Side-chain changes in an antibody Fv against an ArsR family regulator

The target is an ArsR family transcriptional regulator from an unclassified Rhodococcus.

Target sequence: MAIGQGYAEQDCSLARALEIVGERWTLLIVRDSLFGVRRFSDFEHHLSMSKAVLTQRLSMLVDNGLLQREPVGGREEYAPTDALVGLWPVLHALTEWGERVAPAPGGPRRLFRHAACGTRLDGHGRCSVCDVVPAASAVEMHPGPGMSGSPRPGAVSRALRDTKRLVDPIR

Starting Fv, numbered sequentially along each chain: VH: EVQLQESGPSLVKPSQTLSLTCSVTGDSVDNYLWSWIRKFPGNKLEYMGYITETGKTGYHPSLKSRISITRDTSKNQYYLQLNSVTTEDTATYYCARGVGDYWGQGTSVTVSS VL: DIVLTQSPATLSVTPGDSVSLSCRASQSVELDLHWYQQKSHESPRLLIKYATESVSGIPSRFSGSGSGTDFTLSINSVETEDFGMYFCQQLETPPFTFGGGTKLEIK

Modelled complex:
Amino acid sequence: MAIGQGYAEQDCSLARALEIVGERWTLLIVRDSLFGVRRFSDFEHHLSMSKAVLTQRLSMLVDNGLLQREPVGGREEYAPTDALVGLWPVLHALTEWGERVAPAPGGPRRLFRHAACGTRLDGHGRCSVCDVVPAASAVEMHPGPGMSGSPRPGAVSRALRDTKRLVDPIR
Amino acid sequence: EVQLQESGPSLVKPSQTLSLTCSVTGDSVDNYLWSWIRKFPGNKLEYMGYITETGKTGYHPSLKSRISITRDTSKNQYYLQLNSVTTEDTATYYCARGVGDYWGQGTSVTVSS
Amino acid sequence: DIVLTQSPATLSVTPGDSVSLSCRASQSVELDLHWYQQKSHESPRLLIKYATESVSGIPSRFSGSGSGTDFTLSINSVETEDFGMYFCQQLETPPFTFGGGTKLEIK
């Protein structure tokens, strides 16, 4: 359900956050940005979103300082800012909660590991071997047991079927 | 590319301390977990212990009373010290990045009178 | 300590054969299992990480499957360069123990 009217009467920091990320698709765009998606066509293809909705959401995220437009190799990219990267612990916790309450057949589609040692992060983002909560840039994304065997076409789908460092761009 | 190289004595007498150095190039010892692993005669591998990117260590319980793993980040090296060795400690000793994604060449150590 | 039992201890094959090597854990290690190859006079080499993930530079004839307690390394169409020792290692719970190995040899 779209929350298009805002929460101006709610005096609460969660309401302020939902004005930015509370609309349909917005957290999935944040997810894909954290996974390394940068180009409009890659977001559109990976999320199966209409161009009109995607344009609106990306512009809103730029206007709110979560994304910035950058030219890279003659193409426009949407790069995450520190504000967007700061949502990683929130996205991770929400994903872990989602796996508990609505598990997919076969288990999680993706696993998140401490890049320095390979230990799977717990529900709070902690590496129990190294006894740290790594920054987003020190997290590796791995295929999980619930990932399907048939890749969708495109460079993003291929890159996300292999292990990659979180936040590193897909090109 | 990451390279690891073990160095130290090839012969150690029983009851003495075995000291080995792993020299690392291509990565920093404070960016990864690093391991010591040994291979006994008969092709049996034993995981000995690790040092983390922050300097925390973990050791195999059978070795915990006599093993020490340390590092020197300025030299980009980490070290194995195994006290009170016996002939049962005769093995090829390896250093490795992580739990084993890159391995050194190995160094053969014999414990003998 | 988690015990890893590899079978068979020795596997004799002709180049071109397809083979499967087994690793069984004494308790669940989820997907936290690596496979290694060690040829004579060489250091171990990582073949498969986290039970099923490919490693850059490893021929595609190597693949891994399994989860929990039962794991398999498969080699499609064994080549003469593949003969040597194969080890599994768990990385779920320290100490990160190894299996006893399978020797792959020419028939």

All structures and effects on binding described here come from computation, not from measurement.

Trial 1. VH N31W and VH E53S leave predicted binding about the same, so the starting design remains the running best. VH Trp31, like the asparagine before it, only grazes target Ala116. VH Ser53 loses the glutamate's hydrogen bond to target His114, while VH Lys56 trades a hydrogen bond to the backbone of target Val129 for a salt bridge with Asp131, which may compensate.

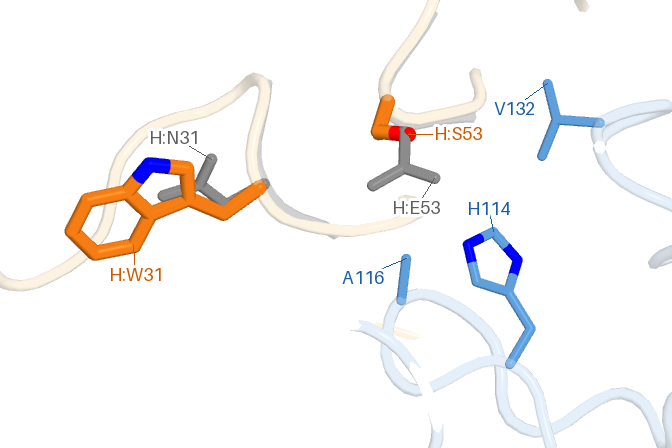
VH E53S and N31W near target His114, Ala116 and Val132, with old side chains gray, new ones orange and target residues blue. Each close-up shows one of several predicted models, with close polar atoms joined by dashes; the text follows the consensus of the predictions, so the two can differ.

Trial 2. With VH L33W and VL L31F, the design ranks far worse. In the running best, VH Leu33 forms a backbone-to-backbone hydrogen bond with target Ala116 and rests against Cys117, while VL Leu31 brushes target Leu111, Arg113 and Pro145. The variant cannot be placed reliably, so crowding by either larger ring is only a possible explanation.

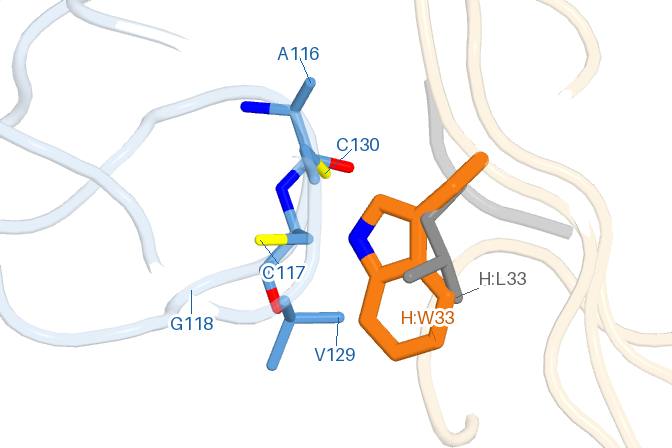
VH L33W, laid onto the earlier design's pose, beside target Ala116, Cys117 and Cys130.

Trial 3. VH Y32V with VL K49A is computed to be roughly neutral and is not kept. VH Val32 preserves the tyrosine's contact with target Ala116, suggesting that this small nonpolar patch does not require a ring. Alanine at VL framework position 49 gives up only a marginal contact with target Thr163.

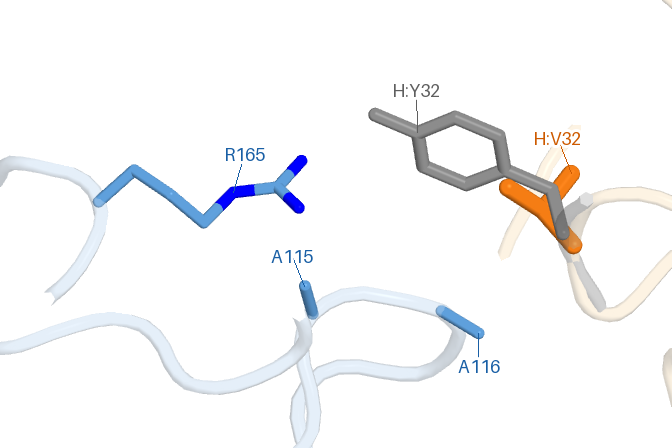
VH Y32V with target Ala115, Ala116 and Arg165.

Trial 4. Combining VH Y32R and VL E30R makes little difference to the ranking, and the running best stands. VH Arg32 gives up the tyrosine's contact with target Ala116 and approaches Arg165. VL Arg30 lies against target Arg120, formerly the glutamate's salt-bridge partner. A new hydrogen bond from VL Tyr50 to the backbone of target Gly118 may help offset these like-charge pairings.

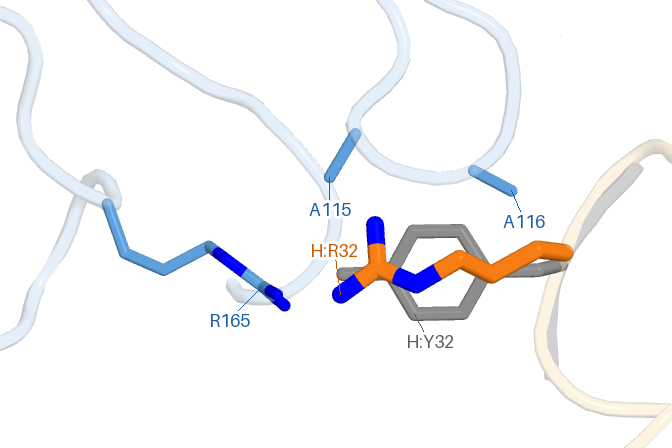
VH Y32R beside target Ala115, Ala116 and Arg165.

Trial 5. VH K56Y and VL E53Y are predicted to weaken binding greatly. Beforehand, VH Lys56 hydrogen-bonds to the backbone of target Val129, and VL Glu53 hydrogen-bonds to target His142 and Thr163 while lying against His142 and Pro143. Bulky, uncharged rings may suit these polar sites poorly, but no dependable pose emerges to show which change matters.

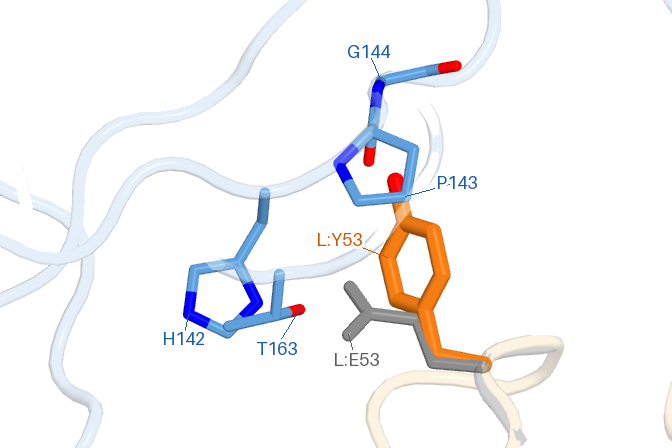
VL E53Y, laid onto the earlier design's pose, near target His142, Pro143 and Thr163.

Trial 6. A design carrying VH N31R and VL D32E is predicted to bind better and becomes the running best. VH position 31 still only skims target Ala116. VL Glu32 keeps the salt bridge with target Arg113, and its extra methylene may allow a more comfortable geometry. Elsewhere, VL Tyr50 gains a hydrogen bond to the backbone of target Gly118, and VL Glu53 loses its contact with target Pro143. Neither change can be credited alone.

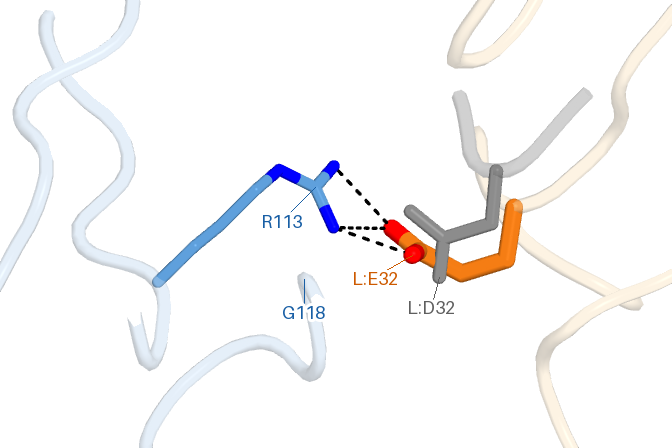
VL D32E with target Arg113 and Gly118.

Trial 7. VH Y50A plus VL F96K is computed to be strongly unfavorable. VH Tyr50 lies against target Val129 in the running best, and VL Phe96 lightly touches the same residue. Neither replacement holds a steady target contact, so the loss of aromatic cover around this hydrophobic valine is a plausible cause.

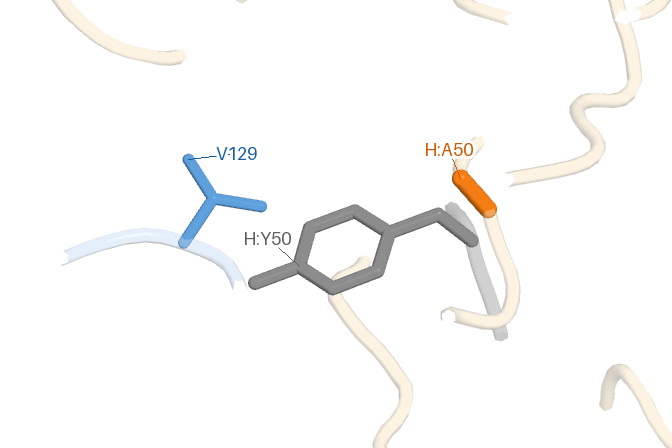
VH Y50A beside target Val129.

Trial 8. Introducing VH Y32R and VL E32I is predicted to diminish binding sharply, and the complex has no trustworthy pose. The replaced residues are the tyrosine against target Ala116 and the glutamate paired with target Arg113. Isoleucine cannot form that salt bridge and is the likelier cause, since VH Y32R is tolerated in the different setting of trial 4.

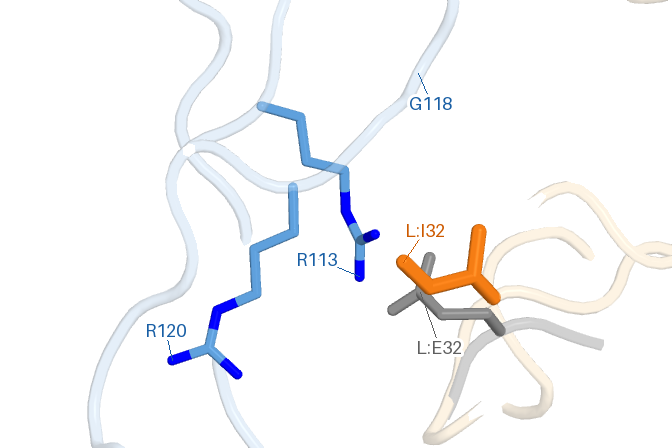
VL E32I near target Arg113, Gly118 and Arg120.

Trial 9. The variant with VH Y50W and VL E32L ranks far worse, again without a reliable placement. Leucine removes the charge that complements target Arg113, echoing trial 8. Tryptophan may also be too large for the tyrosine's place against target Val129.

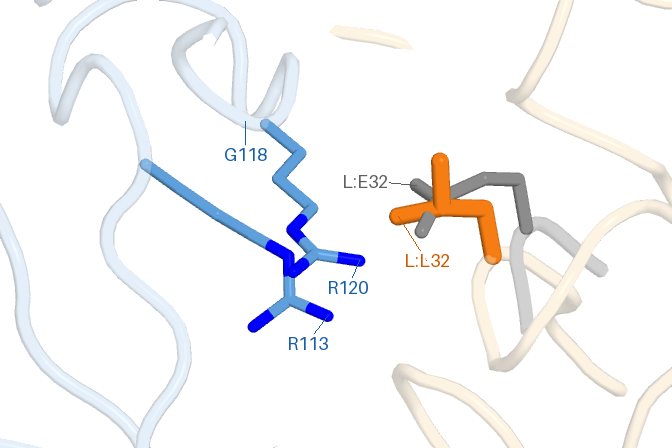
VL E32L near target Arg113, Gly118 and Arg120.

Trial 10. VL E32D and VL P94T are predicted to weaken binding. The restored aspartate still pairs with target Arg113, and VL position 94 has no steady target contact before or after, so the contacts do not explain the decline. Shorter reach at VL position 32 or altered CDR-L3 flexibility could contribute.

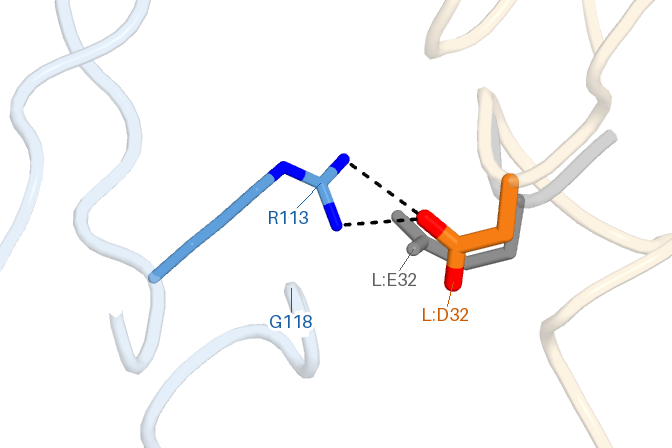
VL E32D with target Arg113 and Gly118.

Trial 11. With VH L33Y and VH Y50I, the Fv is predicted to bind much worse, and its position on the target is uncertain. Tyrosine adds bulk where leucine meets target Ala116 and Cys117, while isoleucine removes the ring against target Val129. Either could spoil the fit to these loop residues.

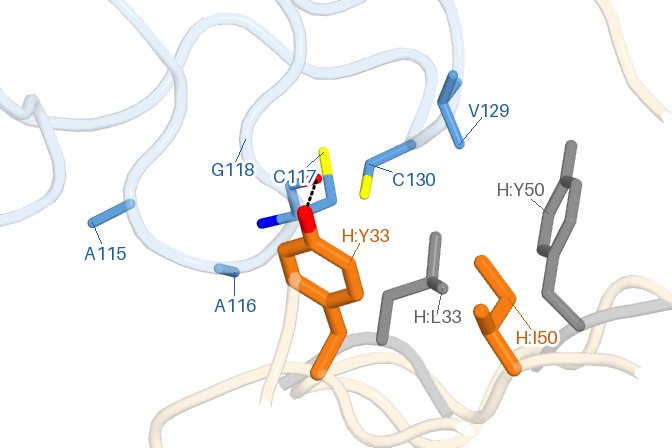
VH L33Y and Y50I with target Ala116, Cys117, Val129 and Cys130.

Trial 12. VH L33M together with VL E53V is computed to be unfavorable. VH Met33 retains both the backbone hydrogen bond to target Ala116 and the contact with Cys117. VL Val53, however, loses the glutamate's hydrogen bond and packing with target His142, which makes it the more likely source of the decline.

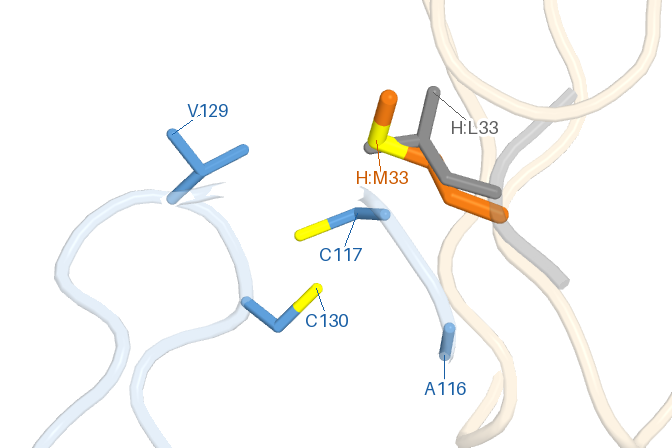
VH L33M beside target Ala116, Cys117, Val129 and Cys130.

Trial 13. VH G98R and VL Y50F are predicted to boost binding, and both join the running best. Where glycine makes no steady contact, VH Arg98 reaches from CDR-H3 to hydrogen-bond with the backbone of target Ala115, lie along Ala116 and Cys117, and form a salt bridge with Glu140. VL Phe50 stays against target Arg113, Gly118 and His142 but, lacking a hydroxyl, loses the hydrogen bond to Gly118. VL Leu31 also settles against target Pro108 and Leu111, and VL Lys49 hydrogen-bonds to target Thr163. The arginine's long stem and charged tip offer a plausible explanation, although neither change is tested alone.

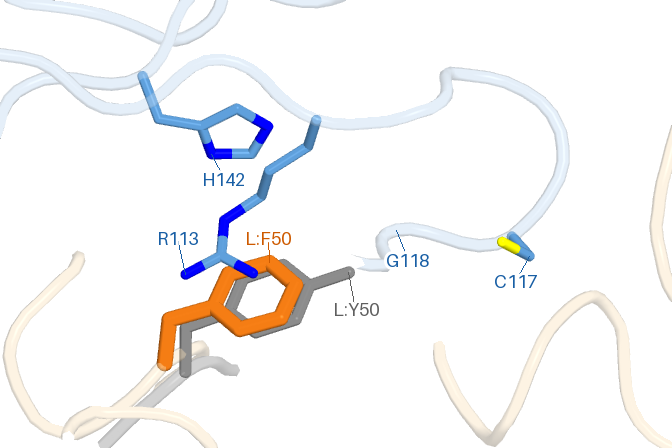
VL Y50F with target Arg113, Cys117, Gly118 and His142.

Trial 14. Adding VH R31V and VL E32Y gives a design that ranks far worse. VH position 31 remains marginal to target Ala116, but VL Tyr32 abandons target Arg113 to lie against Thr119 and Arg120, hydrogen-bonding to the latter's backbone. The pose shifts: despite some new packing, VH Thr52, Glu53 and Arg98 lose their respective contacts with target Cys130, His114 and Ala116, and VL Lys49 nears the like-charged target Arg113. The salt bridge may therefore help orient the whole Fv.

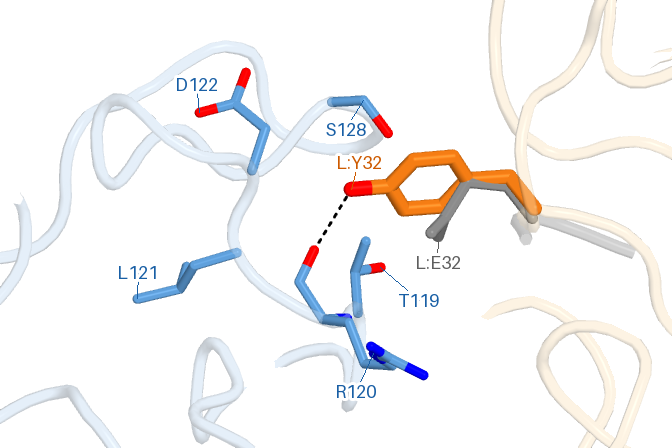
VL E32Y, with the old binder laid onto the new pose, near target Thr119 and Arg120.

Trial 15. VH Y32F and VH L33I are predicted to diminish binding greatly. Both positions keep their contacts, with target Ala116 and, for VH position 33, Cys117. VH Glu53 gains a contact with target Cys130, and VH Arg31 approaches target Arg165. Repulsion between these arginines or strain from the β-branched isoleucine could contribute, but the contacts do not readily explain so large a decline.

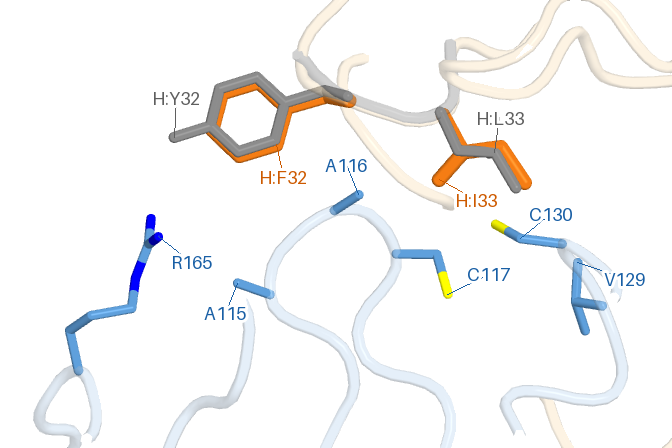
VH L33I and Y32F near target Ala116, Cys117, Cys130 and Arg165.

The best design overall comes from trial 13 and carries VH N31R, VH G98R, VL D32E and VL Y50F. It ranks far better than the start, and its interface is predicted with confidence.

Final Fv: VH: EVQLQESGPSLVKPSQTLSLTCSVTGDSVDRYLWSWIRKFPGNKLEYMGYITETGKTGYHPSLKSRISITRDTSKNQYYLQLNSVTTEDTATYYCARRVGDYWGQGTSVTVSS VL: DIVLTQSPATLSVTPGDSVSLSCRASQSVELELHWYQQKSHESPRLLIKFATESVSGIPSRFSGSGSGTDFTLSINSVETEDFGMYFCQQLETPPFTFGGGTKLEIK

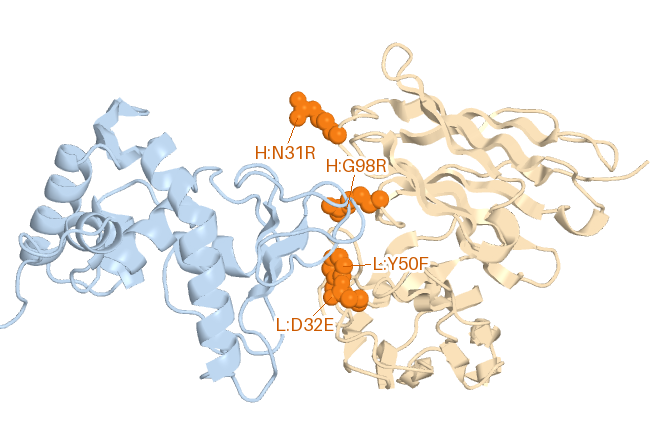
The final complex, with the target pale blue, the binder pale orange and side chains that differ from the start shown as orange spheres.

The predictions favor a binder that grips the target's Ala115 to Gly118 loop and complements the charges beside it. In VH, they favor leucine at position 33 against target Ala116 and Cys117, arginine at 98 reaching target Glu140, and tyrosine at 50 covering target Val129 alongside VL Phe96. In VL, they favor an acid at 32, preferably glutamate, for target Arg113, an aromatic ring at 50 that needs no hydroxyl, and a hydrogen-bonding glutamate at 53 for target His142. VL Leu31 adds hydrophobic contact, while VH positions 31, 32 and 53 appear more tolerant. Because every change comes paired with another, these assignments remain inferences. On that basis, the predictions disfavor uncharged residues at VL 32, valine or tyrosine at VL 53, aromatic or β-branched residues at VH 33, and removal of the rings around target Val129.